A binder for this site on a PRD domain-containing protein from Bacillales had to cover nonpolar side chains spread over helices and loops while accommodating the charged and polar groups among them.

Target sequence: MDTLLERLEILEKSNVITENAKAICSKVIEQFVDEENASRYSMLITHLAMAVTRIERNETVYSPPDIIMNEVYLSSHFPAAVEKVAMIEKWMNGNFPEEERKFLYMHFVNVLSKP

Starting minibinder, 94 residues: EEEEEEEIEELLKRGEWKKLSDNVYVFAPSPRHLIIVVRDKGRIYPGTVIAESEESIEKQFDQILKDAEKIGEETARIIRRLRRVFLRLLRRQQ

The two are predicted to dock like this:
């Protein structure tokens, strides 16, 4: 918990991420993260911070290969991952480009699968 | 070995997805951000490394290595090679 927030602070102070990216990620931590699952969210939160920052800086990414995404879409956790990403989009008042959504789906499927 | 690391370096500079094995895919959206995706038995283990410091990079790779070591030694060797390459690229940019 504190480690995730401290990392976001360091990244924002060094201008690696924007203030808004830190704010969105802090909300995700507040709503989805507890002591039990915090270590599993570490990579997701870092990725999300970078994704929000890229959007604000008009930067793009390449889509993950279909072989990876096909496994994500087949996961029983995929519907829940879609819901989590949609919640974040509401908090942002904006939509992720599909290429960015794909990475977030990957992360949420992993986190929701637990150990 | 050294030639494979140089090939990885060149691919990471181009910012394209690269398949390093059946289990390991990589992508660098920017010089400071490395994404590593490990696949095993239908499960996806996404990882991310942000270049803040060598110490921070090592800690982030340690998290990825925990999963990779459980999957297999070949996967772990590939992740350690990525760590070596990523650190080398960052040192050159400084």

All structures and binding effects were computed rather than measured, and may be mistaken. Each trial introduced two mutations into the current lead, the best binder up to that point.

## Trial 1: P46K and I50L

On binder strand 4, Pro46 touched target Met106, His107 and Asn110, and Ile50 touched target Thr46 and Met50. With P46K and I50L, predicted binding was much weaker. Leucine kept its predecessor's partners, while lysine hydrogen-bonded to His107 but lost Asn110. Placing a charge against nonpolar surface may have been costly.

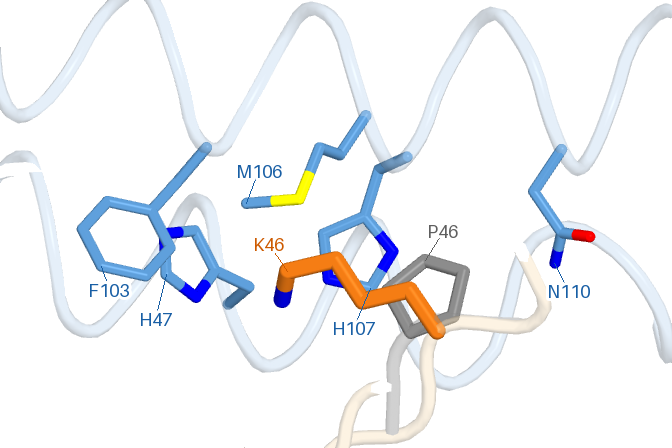
P46K (old side chain gray, new orange) near target Phe103, Met106, His107 and Asn110 (blue). In every panel, a dashed line is a polar contact in that particular model; some don't hold up in repeat predictions, and the text doesn't count them.

## Trial 2: P46F and Q60H

P46F replaced the same proline, and Q60H changed a helix 2 glutamine hydrogen-bonded to target Arg7. The pair was expected to reduce affinity greatly. Histidine preserved that bond, whereas phenylalanine lost Asn110, suggesting that proline's compact shape or backbone constraint mattered.

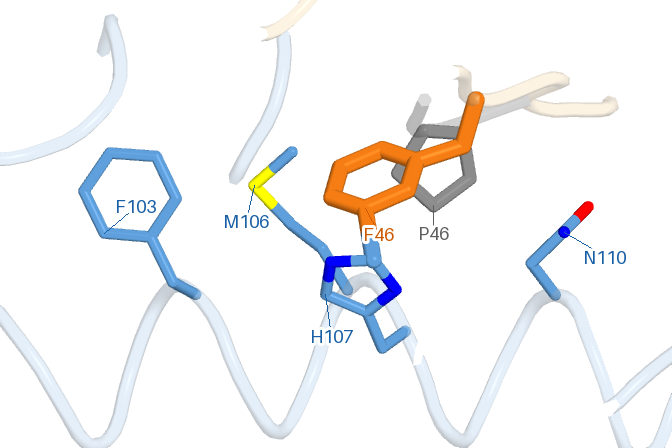
P46F beside target Phe103, Met106, His107 and Asn110.

## Trial 3: Y25I and Y45Q

Y25I removed a strand 2 ring lying against target Pro65, Ile67 and Ile68, and Y45Q a strand 4 ring that grazed target Asn110. Predicted affinity fell sharply. Binder Ile25 reached only Ile68 and Gln45 stayed peripheral, so reduced nonpolar coverage was a plausible cause.

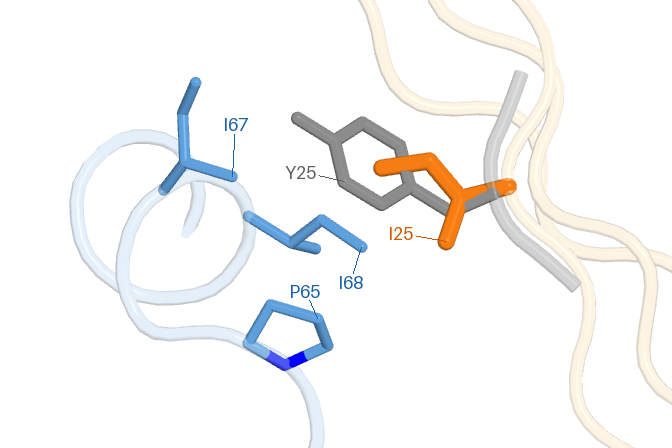
Y25I with target Pro65, Ile67 and Ile68.

## Trial 4: W17F and I64S

The binder's loop residue Trp17 covered target Tyr62 through Pro65 and Phe103, hydrogen-bonding to the Tyr62 and Ser63 backbone. Binder Ile64, on helix 2, touched target Met43. W17F with I64S weakened predicted binding. Phenylalanine retained nonpolar contacts without the hydrogen bonds, and serine let go of Met43. Either loss could have contributed.

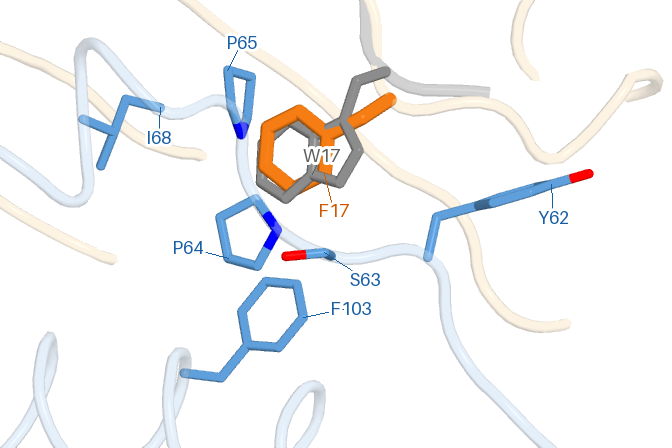
W17F among target Tyr62 to Pro65, Ile68 and Phe103.

## Trial 5: P29R and I64L

P29R changed a loop proline that brushed target Arg54 and Val61, while I64L altered the side chain against Met43. Modelled binding was weaker. Leucine still met Met43. The new arginine formed a salt bridge with target Glu59 but lay near Arg54, which lost its hydrogen bond to binder His33. Charge repulsion may have outweighed the gain.

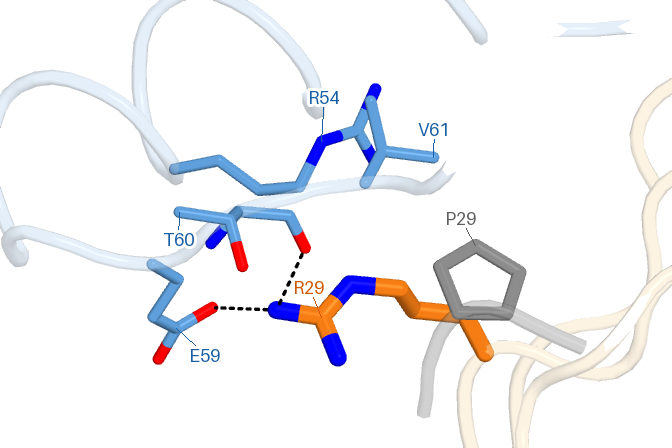
P29R near target Arg54, Glu59, Thr60 and Val61.

## Trial 6: V37R and I44Q

V37R and I44Q replaced residues on strands 3 and 4 that both contacted target Ile68 and Met106. A large drop in affinity was predicted. The binder could not be placed reliably, leaving the new contacts unknown, but polar groups probably suited this hydrophobic patch poorly.

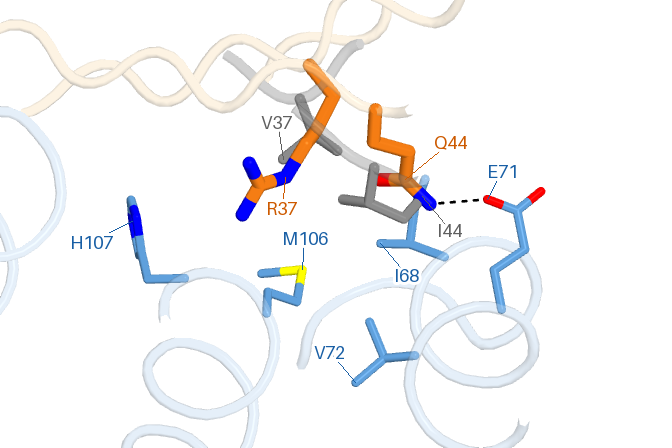
V37R and I44Q with target Ile68, Glu71 and Met106.

## Trial 7: W17F and R39K

W17F was paired with R39K on strand 3, where arginine touched target Ile67 and Ile68 and formed a salt bridge with Glu71. Predicted binding was essentially unchanged. Lysine touched Glu71 without the bridge, and phenylalanine again lacked the backbone hydrogen bonds. Both interactions appeared dispensable, casting suspicion on I64S in trial 4.

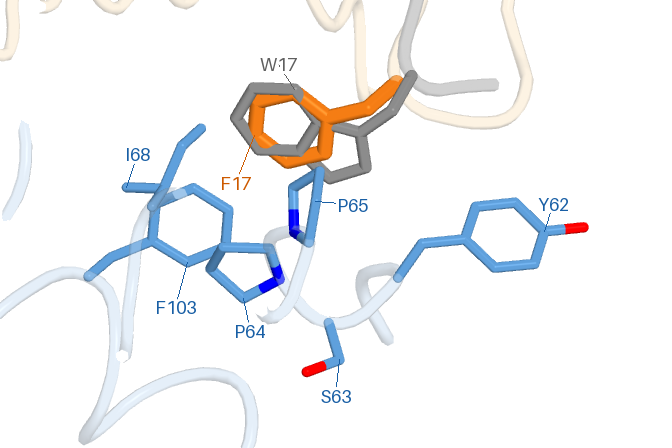
W17F beside target Tyr62 to Pro65 and Phe103.

## Trial 8: P46F and Q63N

P46F returned with Q63N, which shortened a helix 2 glutamine resting on target Met43. Computed binding was far weaker. Asparagine lost steady contact, and binder Ile44 lost target Met106. Phenylalanine kept all of proline's partners this time, so losing Asn110 could not be the whole explanation at this position.

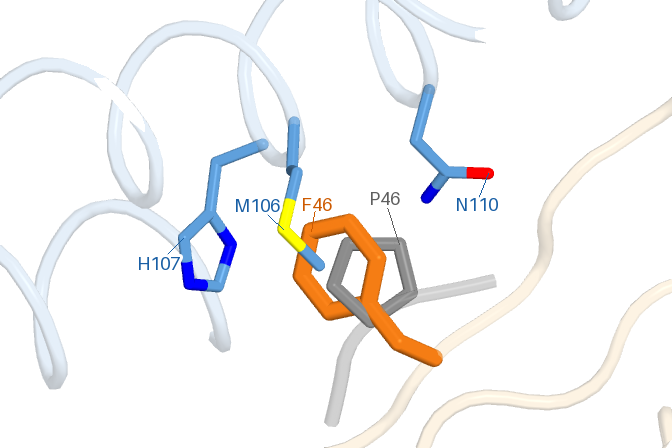
P46F with target Met106, His107 and Asn110.

## Trial 9: V37I and I50V

V37I enlarged the side chain against target Ile68 and Met106, and I50V trimmed the one against target Thr46 and Met50. Together they were expected to enhance affinity, and this design became the current lead. Both residues kept their partners. A closer hydrophobic fit was plausible, though the contacts neither explained the gain nor singled out one mutation.

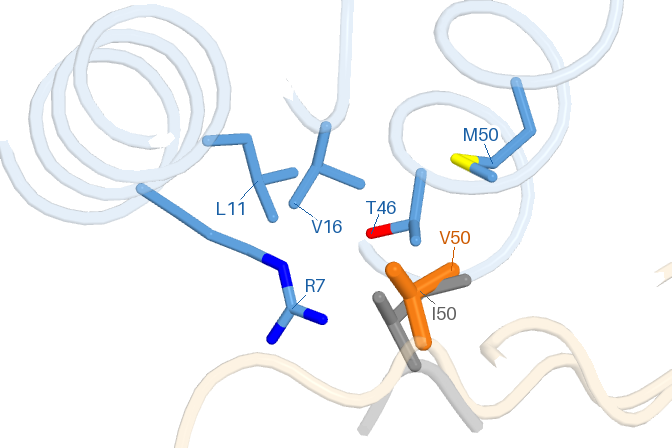
I50V near target Leu11, Thr46 and Met50.

## Trial 10: W17F and F27V

W17F accompanied F27V, which removed a strand 2 ring touching target Val61 and Tyr62. Predicted affinity held level. Valine made no stable contact, but binder Phe17 and Glu16 both met Tyr62, perhaps compensating.

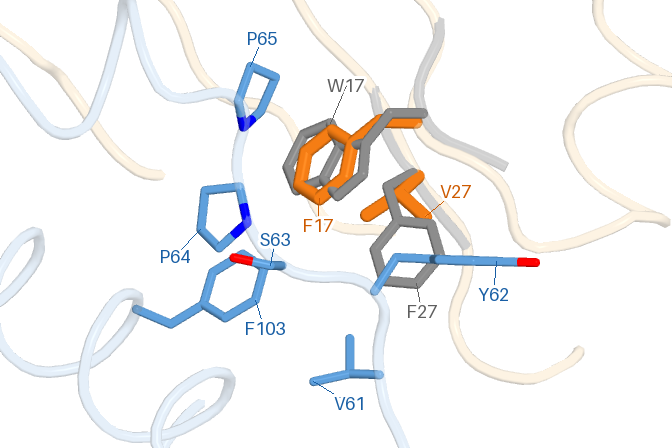
W17F and F27V with target Val61 to Pro65 and Phe103.

## Trial 11: I44A and Q63E

I44A shortened a residue touching target Ile68, Glu71 and Met106, and Q63E added a charge beside target Met43. Little change in binding was predicted. Alanine retained only Met106. New hydrogen bonds, from binder Glu63 to target Ser42 and binder Arg43 to target Asn110, may have offset the lost packing.

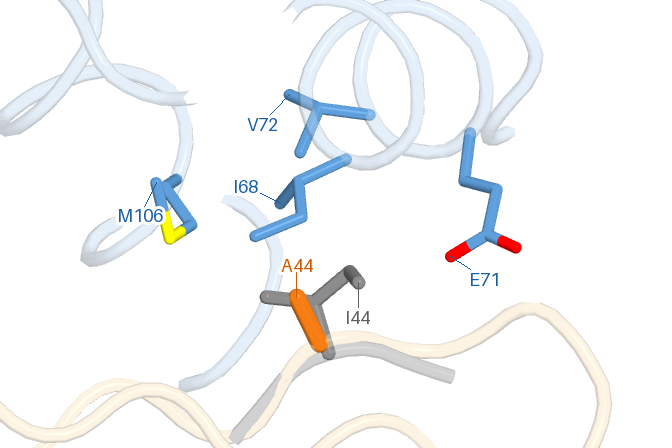
I44A beside target Ile68, Glu71, Val72 and Met106.

## Trial 12: G42N and P46V

G42N altered a loop glycine that skimmed target Glu71, and P46V replaced the proline against target Met106, His107 and Asn110. Predicted binding weakened greatly. Asparagine found no steady partner, and binder residues 44 and 46 both lost Met106. Even a small nonpolar residue seemed a poor substitute for proline, although losing glycine's flexibility could also have mattered.

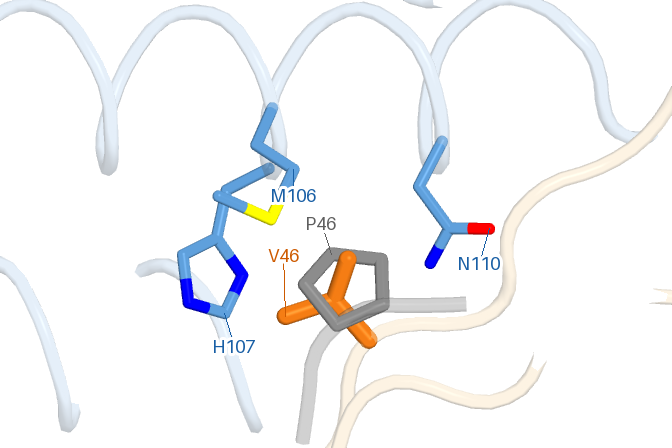
P46V with target Met106, His107 and Asn110.

## Trial 13: W17F and A76G

W17F was combined with A76G, at a helix 3 position without steady target contact. Expected affinity stayed about the same. Phenylalanine covered target Tyr62 through Pro65 and Phe103, again suggesting that packing here sufficed without tryptophan's hydrogen bonds.

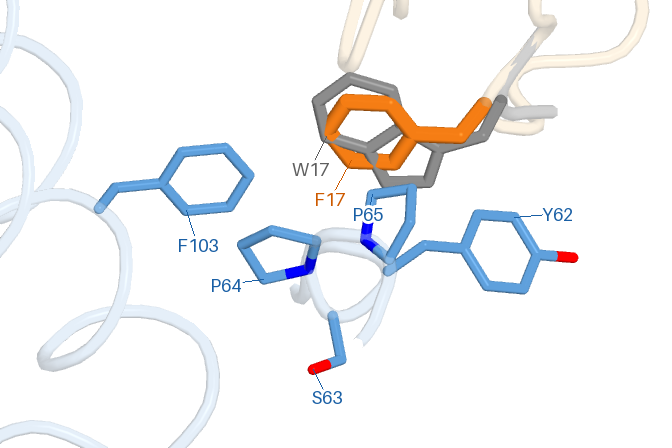
W17F near target Tyr62 to Pro65 and Phe103.

## Trial 14: W17P and F27L

W17P and F27L removed both aromatic side chains lying along the target loop from Val61 to Pro65. Predicted binding was stronger, and both mutations joined the current lead. Proline contacted Tyr62 and Pro65, leucine met target Phe103, and binder Glu16 reached Tyr62. Proline may have stiffened the binder loop while leucine supplied nonpolar packing, but their effects were not separated.

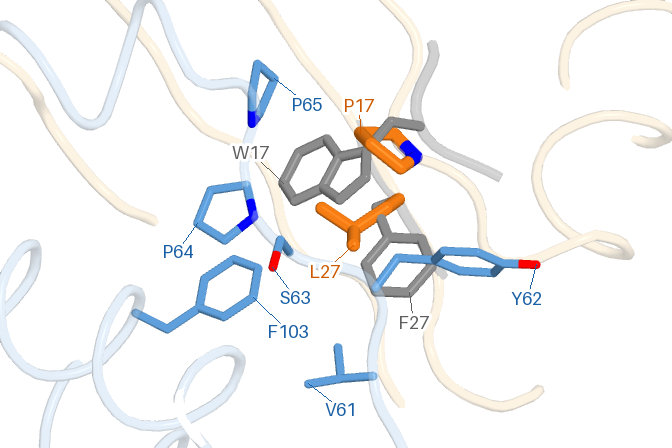
W17P and F27L with target Val61 to Pro65 and Phe103.

## Trial 15: E16K and T48S

E16K reversed a loop charge against target Tyr62, and T48S trimmed a strand 4 residue touching target Met43, Thr46 and His47. Modelled affinity was comparable to that of the current lead. Lysine kept Tyr62, while serine exchanged the Met43 and Thr46 contacts for a hydrogen bond to His47, possibly an even trade.

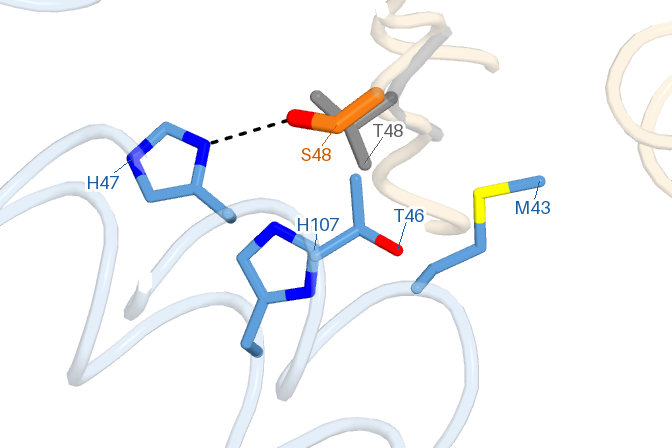
T48S among target Met43, Thr46, His47 and His107.

## Trial 16: E73P and I79V

E73P and I79V changed helix 3 residues with no lasting target contact. They left predicted binding much as it was. Neither replacement engaged the target, so any helix distortion from proline probably spared the interface.

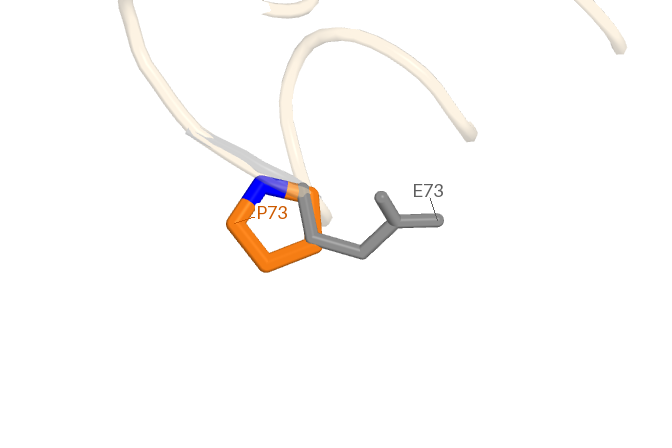
E73P, with no target residue close enough to draw.

## Trial 17: G15A and E52D

G15A changed a loop glycine marginally touching target Tyr62. E52D shortened a loop glutamate that formed a salt bridge with target Arg7 and touched Ile10 and Leu11. No clear affinity change was predicted. Alanine settled against Tyr62, and aspartate lost Ile10 but kept the bridge, suggesting that either acid could serve.

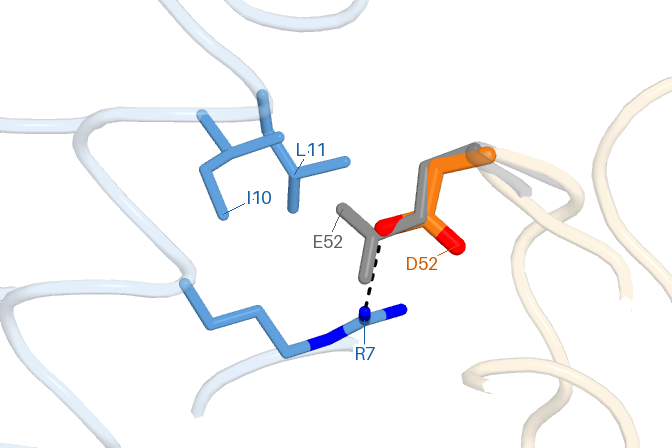
E52D beside target Arg7, Ile10 and Leu11.

## Trial 18: R39N and T48V

R39N replaced the arginine paired with target Glu71, and T48V removed the hydroxyl from the threonine against target Met43, Thr46 and His47. Computed binding remained similar. Asparagine touched only target Ile68, while valine preserved threonine's contacts, probably because their shapes are alike.

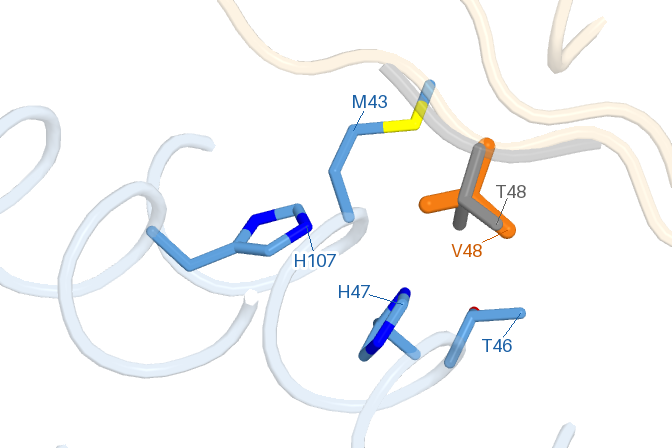
T48V with target Met43, Thr46, His47 and His107.

## Final design and target preferences

The best design came from trial 14. It carried W17P, F27L, V37I and I50V, had a confidently modelled interface, and was predicted to bind more strongly than the start.

Final sequence: EEEEEEEIEELLKRGEPKKLSDNVYVLAPSPRHLIIIVRDKGRIYPGTVVAESEESIEKQFDQILKDAEKIGEETARIIRRLRRVFLRLLRRQQ

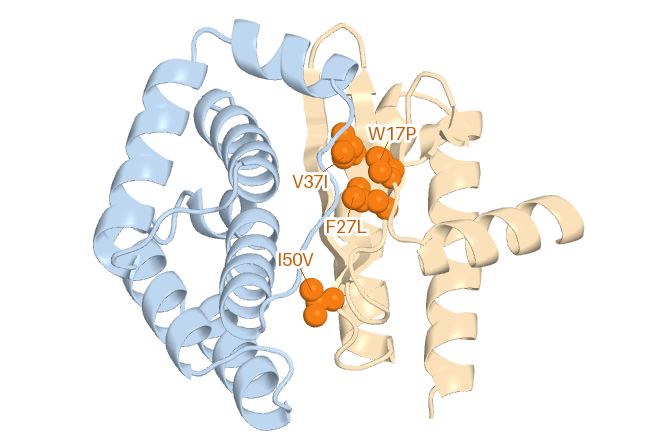
The final complex, with the target pale blue, the binder pale orange and the mutated side chains as orange spheres.

The predictions favored a largely nonpolar binder sheet: Tyr25 against target Pro65 and Ile68, Ile37 against target Ile68 and Met106, and Val50 against target Thr46 and Met50. Binder Pro46 appeared especially important, since every design replacing it had much weaker predicted binding, although each carried a second mutation. Near target Tyr62, Pro65 and Phe103, binder Pro17 and Leu27 together were preferred to the original aromatics.

Around this core, the favored design kept a hydrophobic residue at binder position 64 for target Met43, and an acid at 52 and a hydrogen-bonding residue at 60 for target Arg7. Binder positions 16, 39 and 48 accepted varied chemistry, and 44 tolerated alanine alongside Q63E. The predictions argued against polar or charged substitutions at 37 and 44 together, and more tentatively against a smaller residue at 25 or a positive charge beside target Arg54.